# Editing a minibinder against a putative lipoprotein from Bacteriovoracales

The binder covers a surface made of helices, strands and connecting loops on its target, a putative lipoprotein from Bacteriovoracales. Aromatic and aliphatic side chains lie there among acidic, basic and polar ones.

Target sequence: MNKLIIVFASILLATSCTKKLGPEETLREFIDYRFTSNQSAEKIMSFLDGDILEETQEMKDEELKQFLETEKFKKNSFKVVHSNCNADKCFLTYVLKYVETKEEEKSETEVKKIAELRKVDENTWKIFDITNVKTYIENKETIGDK

Starting binder, 81 residues: NPPPPYRISMFLDDDEESEIEQLIDIYAEDGGMSREEAAAMIDQLDANQLVQLVKFLRKNRGNPDAIFAYIQAVLAEAAQQ

In silico complex, binder last:
């Protein structure tokens, strides 16, 4: 038995298992993940619960492939602008700006949404719903350096 | 292939009319007011109240009279605060 390997694996597992994320950190981590390449449905579903989890679980392979193809967008900014929380439920109003480059044209989209998170155990919050409040789209010409 | 379910892609922009806009349409039409007036009324609600309306809309699609009555109740409660 290699003691160095065991200690290294234990440290990695301990840091993963003991991390306690609040509701805002959970939402930010979910949003950040949805802009990465090589996303997995399993990882996405680990943030979700309730009906939104069931809907994700019911996606067919082609639907899921399209759903996972968000790496073409670039996150510009994410900010929680209002929170309304009690001990086991939070409504977080957030503003997300992201950029899509399409046919040599960049466009920036700003969305304002309300995420409902609920505490499912002492250390874990899950996203139960996201509601669209407002969307604003601003098209920009191709700039390269603008 | 059909697009992803509406609620799963909702952290980004959707191509469909938002649920808040659908609530505004129902309130304006059944309330006999302009869309602008209905939007101003609904815009006064806080996040919890907006989500309550959206959840009711989702469960009661096809029954705009029930949705209108619920919007009125939530607005009336909000006005007392």
């Amino acid at each position: 038995m290699n003691k160095l390997i065991i200690v290294f694996a234990s440290i990695l597992l301990a840091t993963s298992c003991t991390k306690k994320l609040g509701p805002e950190e959970t939402l930010r981590e979910f949003i950040d993940y949805r802009f990465t390449s090589n996303q997995s449905a399993e990882k996405i579903m680990s943030f979700l619960d309730g009906d939104i989890l069931e809907e994700t679980q019911e996606m067919k392979d082609e639907e899921l492939k399209q759903f996972l193809e968000t790496e073409k967008f670039k996150k510009n900014s994410f900010k929680v602008v209002h929170s309304n929380c009690n001990a086991d439920k939070c409504f977080l109003t957030y503003v997300l700006k992201y950029v899509e480059t399409k046919e040599e044209e960049k466009s920036e989209t700003e969305v304002k949404k309300i995420a409902e998170l609920r505490k499912v155990d002492e250390n874990t919050w899950k996203i139960f719903d996201i509601t669209n409040v407002k969307t604003y789209i601003e098209n920009k010409e191709t700039i390269g350096d603008k | 292939n059909p697009p992803p379910p509406y609620r799963i892609s909702m952290f980004l922009d959707d191509d469909e009319e938002s649920e808040i806009e659908q609530l505004i349409d129902i309130y304006a039409e059944d309330g006999g007011m302009s869309r602008e007036e209905a939007a101003a009324m609904i815009d006064q609600l806080d996040a919890n109240q907006l989500v309550q309306l959206v959840k009711f809309l989702r469960k009661n699609r096809g029954n705009p009279d029930a949705i209108f009555a619920y919007i009125q109740a939530v607005l009336a409660e909000a006005a007392q605060q």

All structures and binding outcomes here are computed, not measured. Each new design is made from the working design, the best so far, and compared with it. Edits always refer to binder residues.

## 1. P4->Y, R7->M, V51->A and R58->Q

Q: If I introduce P4->Y, R7->M, V51->A and R58->Q, does predicted binding go down?

A: Yes, it drops. In the starting binder, loop residue P4 has no steady partner, R7 in helix 1 forms a salt bridge with target E55, and R58 in helix 4 forms one with target D129. Also in helix 4, V51 rests against target F91 and I114. The variant cannot be placed reliably on the target. Removing positive charges and shrinking a hydrophobic contact could both hurt, but no single edit can be blamed. The starting binder remains the working design.

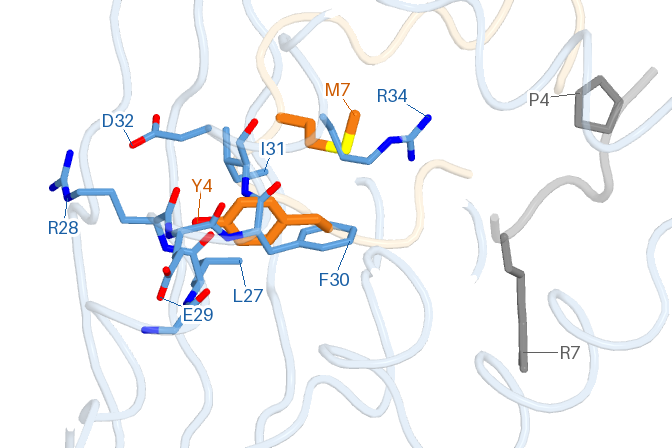
R7->M and P4->Y, laid onto the earlier pose near target F30, I31 and R34, with old side chains gray, new ones orange and target residues blue. In every panel, a dashed line is a polar contact in that particular model; a bond that most other predictions lack is treated as absent in the text.

## 2. V54->L

Q: What does V54->L do to predicted affinity for the target?

A: It lowers it. Binder V54, in helix 4, sits against target T131, and with leucine the model finds no convincing arrangement of the complex. The longer side chain may crowd a spot that valine already fills. Valine stays.

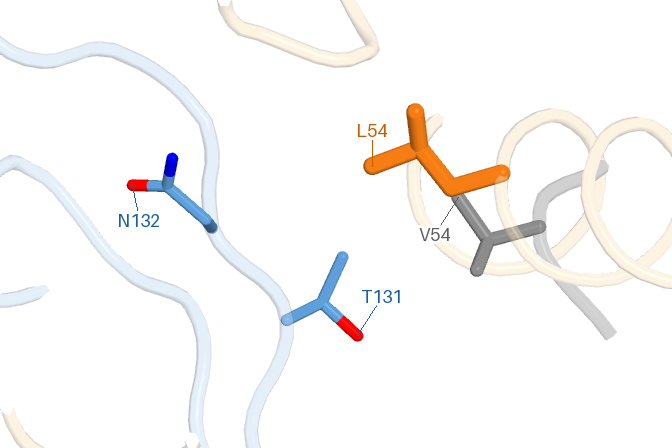
V54->L beside target T131 and N132.

## 3. N1->D

Q: Does N1->D raise modelled binding?

A: It doesn't; binding is about flat. Neither asparagine nor aspartate keeps a steady target contact from the binder's N-terminal loop. Elsewhere, the backbones of binder S9 and L12 gain hydrogen bonds to target K113 and Y98 respectively, without evident benefit. The edit is not kept.

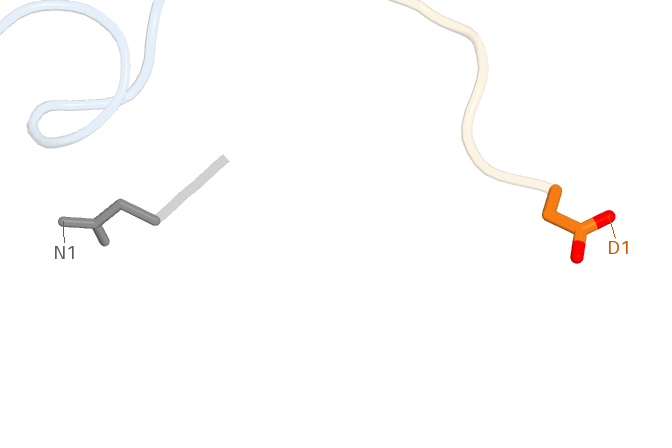
N1->D, with the old binder laid onto the new pose and no target residue close enough to draw.

## 4. P3->S and L50->Y

Q: If I make P3->S and L50->Y, does computed binding fall?

A: No, it holds roughly steady. Binder loop position 3 has no lasting contact either way. In helix 4, tyrosine keeps L50's contact with target I114, reaches target T131 and V133, and hydrogen-bonds to the backbone of target N132. Binder S18 meanwhile loses its contact with that asparagine, so gains and losses may cancel. Neither edit goes forward.

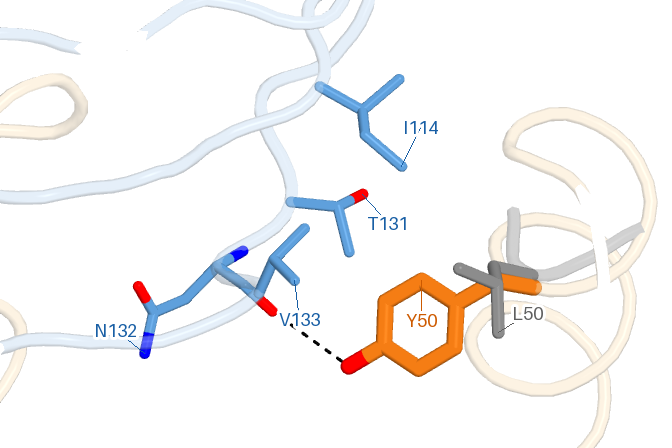
L50->Y among target I114, T131, N132 and V133.

## 5. V51->D and K55->R

Q: What do V51->D and K55->R do to expected affinity?

A: They lower it, and no dependable pose emerges. Aspartate puts a charge where binder V51 meets the hydrophobic target residues F91 and I114, which probably costs it favorable contact with water. Binder K55, a helical turn away, pairs with target E116 close to the positive target R118, and arginine could upset that balance too. Both edits are discarded.

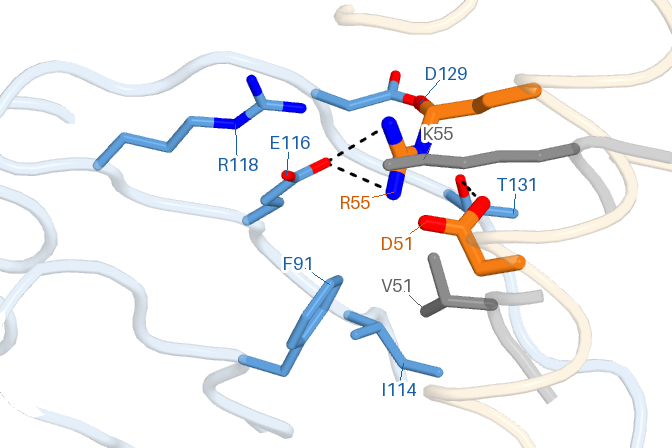
V51->D and K55->R with target F91, I114, E116 and R118.

## 6. D14->E and I20->V

Q: Do D14->E and I20->V raise predicted binding?

A: They do, by a large margin. Binder loop residue D14 only grazes target K113, while its replacement lies near target E100, a like charge that would normally repel it. In helix 2, valine leans on target V133 just as isoleucine does. These contacts do not explain the gain, and neither edit can take sole credit. Both enter the working design.

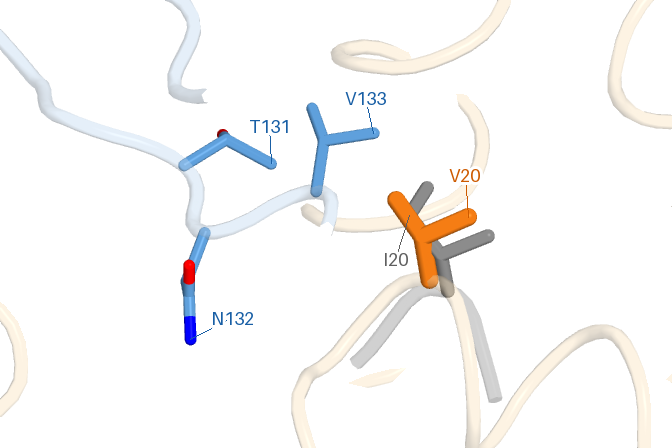
I20->V next to target T131, N132 and V133.

## 7. Y6->L

Q: So if I introduce Y6->L, does modelled binding go down?

A: No, it stays about level. Binder Y6, in helix 1, lies against target M59 and F67. Leucine keeps only the methionine contact, while binder E14 picks up target I137. The aromatic ring appears dispensable, but with nothing gained the working design keeps tyrosine.

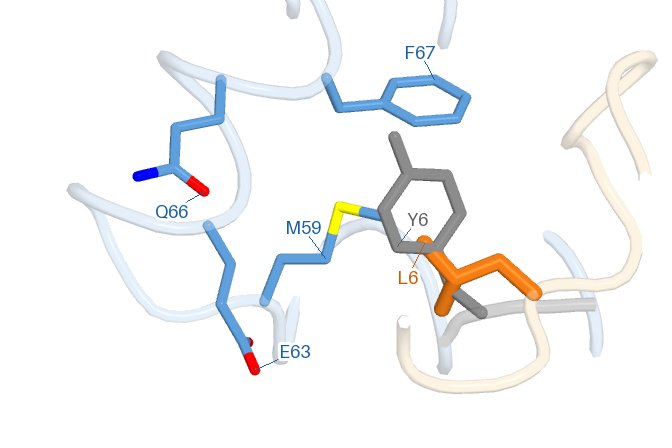
Y6->L near target M59, E63, Q66 and F67.

## 8. R7->V

Q: Can you tell me what R7->V does to predicted affinity?

A: It raises it. Binder position 7 gives up its salt bridge with target E55, and valine nestles against target E55 and M59 instead. Binder Y6 also comes to rest on that glutamate. Exposed salt bridges often contribute little because water competes for both charges, so a compact nonpolar side chain may seat helix 1 better. The edit is kept.

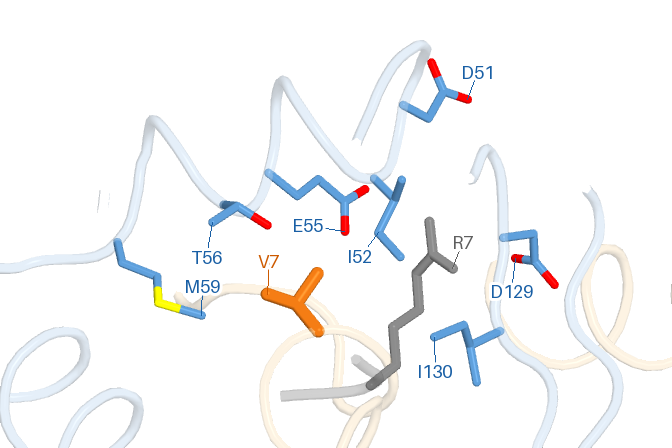
R7->V with target I52, E55, T56 and M59.

## 9. E21->Q and N48->T

Q: Do E21->Q and N48->T strengthen computed binding?

A: They don't; they weaken it greatly. In helix 2, binder E21 brushes target V133 and K134, whereas glutamine has no steady partner. In helix 4, position 48 trades packing against target F91 for a hydrogen bond to target N84.

The pose also shifts: binder Y6, V7 and M10 lose their respective contacts with target E55, M59 and I52, and M10 meets target R34. This disturbance of helix 1 may account for the loss, though either edit could cause it. Neither is kept.

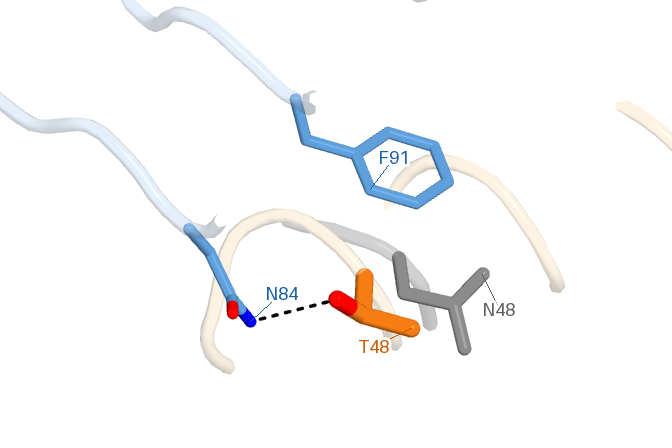
N48->T beside target N84 and F91.

## 10. V54->I

Q: If I introduce V54->I, is binding expected to go down?

A: Yes, it drops steeply, and the binder's placement becomes uncertain. Isoleucine keeps valine's branching next to the backbone and adds just one carbon. Since leucine also loses ground here, the likely reason is limited room against target T131. V54 stays.

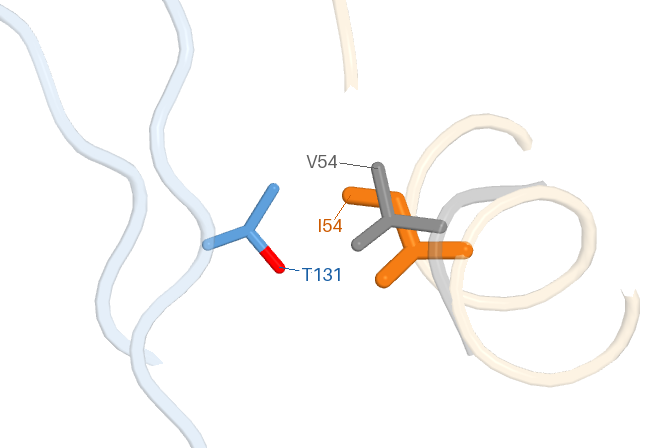
V54->I, laid onto the earlier pose beside target T131.

## 11. N48->E

Q: What does N48->E do to modelled affinity?

A: It raises it. Glutamate preserves asparagine's packing against target F91, and binder Y6 gains a hydrogen bond to target D129. The new negative charge might suit nearby target K89, but no salt bridge appears, so that explanation is tentative. E48 joins the working design.

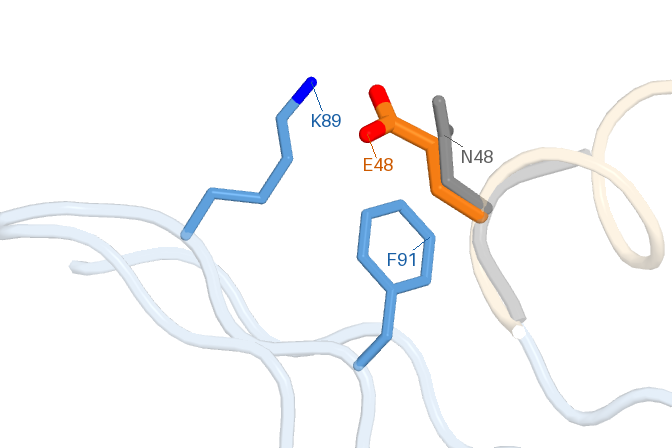
N48->E near target K89 and F91.

## 12. F11->L, D46->E, V51->F and R58->Q

Q: Do F11->L, D46->E, V51->F and R58->Q raise predicted binding?

A: They don't; they lower it sharply, leaving no trustworthy pose. In the working design's loops, F11 lightly touches target F67 and K113, and D46 grazes target N84. The helix 4 edits disturb firmer contacts. Phenylalanine may be too bulky against target F91 and I114, and glutamine cannot replace the salt bridge from R58 to target D129. That arginine also hydrogen-bonds to the backbone of target I130. The effects cannot be separated, and all the edits are dropped.

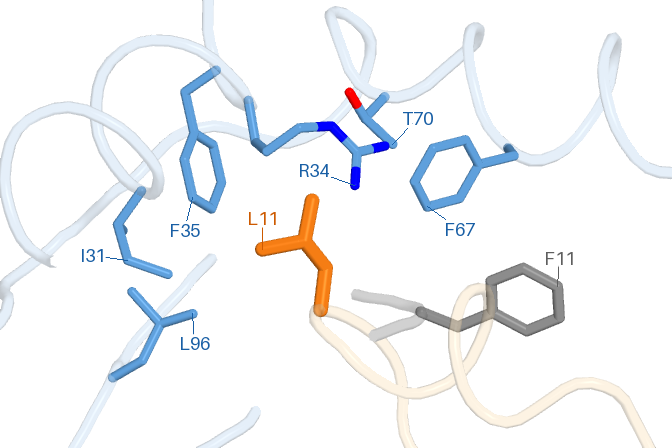
F11->L among target R34, F35, F67 and T70.

## 13. Y6->I

Q: If I make Y6->I, does computed binding decline?

A: No, it holds about steady. Binder Y6 now rests against target D51, I52 and E55 and hydrogen-bonds to target D129. Isoleucine only skims target I52, E55, D129 and I130. Losing the hydroxyl with so little effect suggests that its hydrogen bond matters little. Tyrosine remains in the working design.

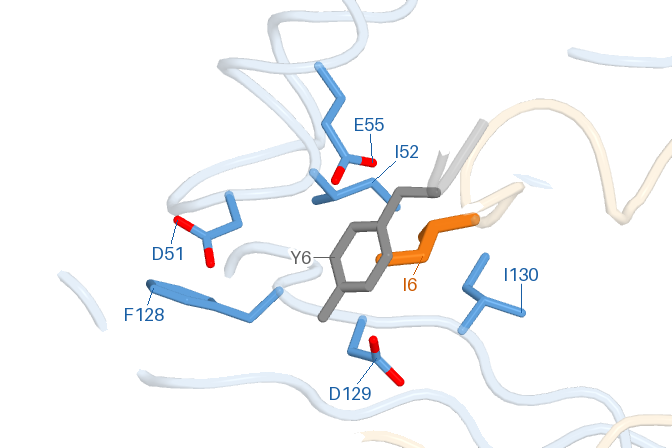
Y6->I with target D51, I52, E55 and D129.

## 14. V51->K

Q: What does V51->K do to expected affinity?

A: It lowers it greatly, and the model cannot settle on a bound arrangement. This design isolates binder position 51. Lysine is long and charged, probably a poor match for the hydrophobic patch formed by target F91 and I114. Valine is retained.

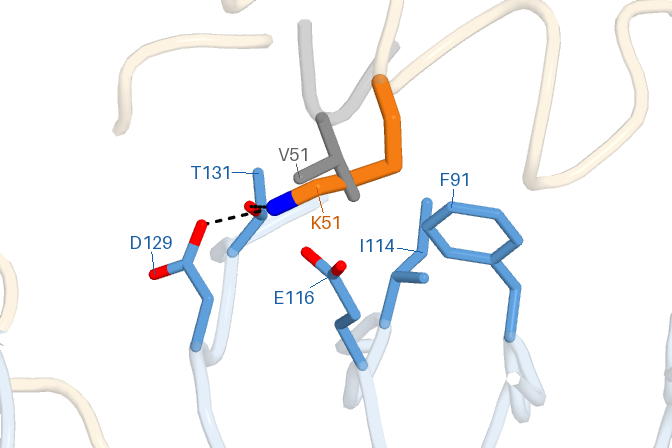
V51->K near target F91, I114 and E116.

## 15. P5->S, Y6->I, E14->P and D15->P

Q: Do P5->S, Y6->I, E14->P and D15->P raise modelled binding?

A: They do. Binder loop residue P5 has no steady contact, while serine grazes target E55. Isoleucine at position 6 lacks tyrosine's hydrogen bond but now fits against target I52, E55 and D129.

Binder E14, which by this stage forms a salt bridge with target K113 and a hydrogen bond to target N132, becomes a proline that merely brushes target Y98 and T109. Position 15 moves its light touch from target T135 to N132. Elsewhere, binder S9 gains packing against target I130, and binder F11 against target M59 and Q66.

The prolines may stiffen the loop in a useful shape, but that is unproven, and Y6->I alone makes little difference. All the edits go forward together.

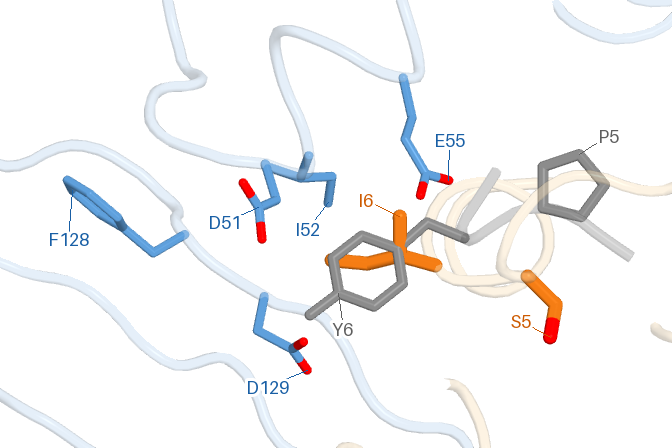
Y6->I and P5->S with target D51, I52, E55 and D129.

## 16. S18->A

Q: So if I introduce S18->A, does predicted binding go down?

A: No, it goes up. Binder loop residue S18 lies against target N132 and V133 and hydrogen-bonds to the latter's backbone. Alanine forfeits that bond but extends the packing to target K134. Binder M10 exchanges target F30 for I130, while binder F11 loses target M59 and gains a hydrogen bond from its backbone to target K113. Serine's bond may not repay the cost of taking its hydroxyl out of water. Alanine is kept.

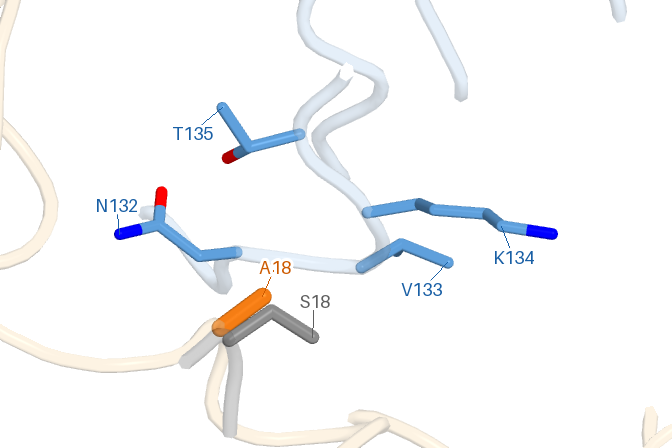
S18->A along target N132, V133, K134 and T135.

## 17. D13->E

Q: Can you tell me what D13->E does to computed affinity?

A: It lowers it severely. Binder loop residue D13 forms a salt bridge with target K72 and sits against target F73, while the glutamate variant has no reliable pose. The charge is unchanged, so the site probably depends on aspartate's shorter reach or on the loop shape it supports. D13 stays.

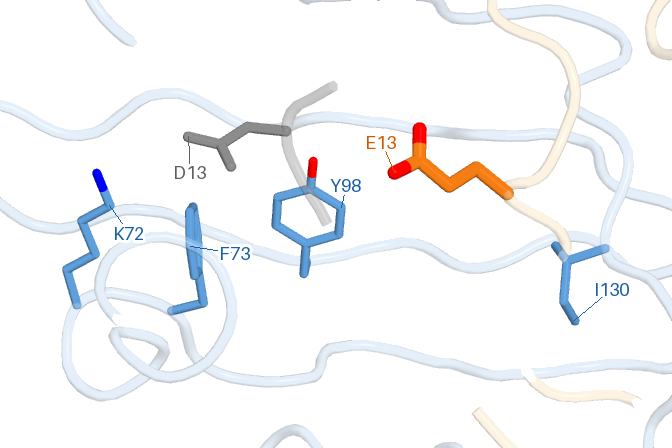
D13->E, laid onto the earlier pose near target K72, F73 and Y98.

## 18. S9->A, A18->E, E21->D and A47->T

Q: Do S9->A, A18->E, E21->D and A47->T raise predicted binding?

A: They don't; it falls a long way, and the complex cannot be modelled with confidence. In helix 1, alanine removes the S9 hydroxyl that bonds to the backbone of target I130. Larger side chains may crowd the places where binder A18 meets target N132 to K134 and where binder A47, in helix 4, meets target I114. Binder E21 makes only glancing contact with target V133 and K134. Any of the edits could contribute, and none is kept.

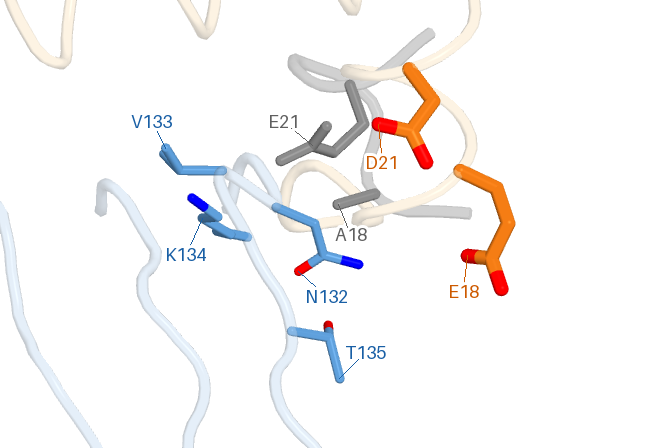
A18->E and E21->D, laid onto the earlier pose beside target N132, V133, K134 and T135.

## What this target wants from a binder

Design 16 is the best overall, with a confidently modelled interface and far better predicted binding than the start. It carries P5->S, Y6->I, R7->V, D14->P (by way of glutamate), D15->P, S18->A, I20->V and N48->E.

Final sequence: NPPPSIVISMFLDPPEEAEVEQLIDIYAEDGGMSREEAAAMIDQLDAEQLVQLVKFLRKNRGNPDAIFAYIQAVLAEAAQQ

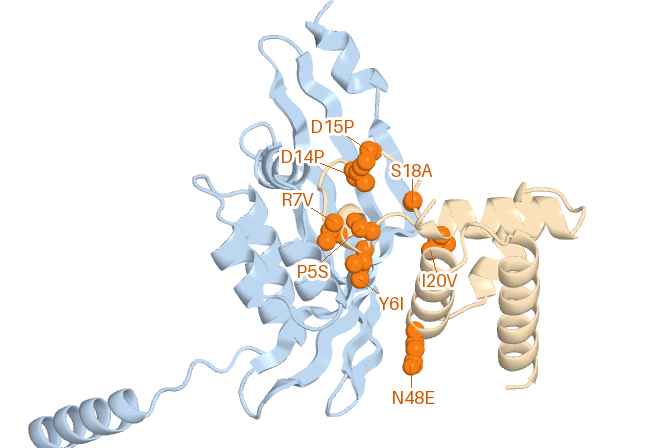
The whole final complex, with the target pale blue, the binder pale orange and side chains that differ from the start as orange spheres.

The predictions favor nonpolar side chains in and just after binder helix 1. I6, V7, M10, F11 and L12 cover a surface that includes target I52, M59, F67 and F73, and valine outperforms arginine at position 7. Binder S9 adds hydrogen bonds with target K113 and I130.

Further along the binder, they favor a short acidic residue at 13, facing target K72, and alanine at 18, while E19 and V20 bond backbone to backbone with target N132. The prolines at 14 and 15 are supported only as part of a group of edits.

In helix 4, they favor glutamate at 48 and compact valines at 51 and 54, against target F91, I114 and T131. Binder A47 and L50 complete that packing, and K55 and R58 pair with target E116 and D129, though none of these four is tested alone.

The clearest things to avoid, according to the predictions, are extra bulk at binder position 54, lysine at 51 and a longer acid at 13. At positions 13 and 54, a single added carbon is enough for a large predicted loss.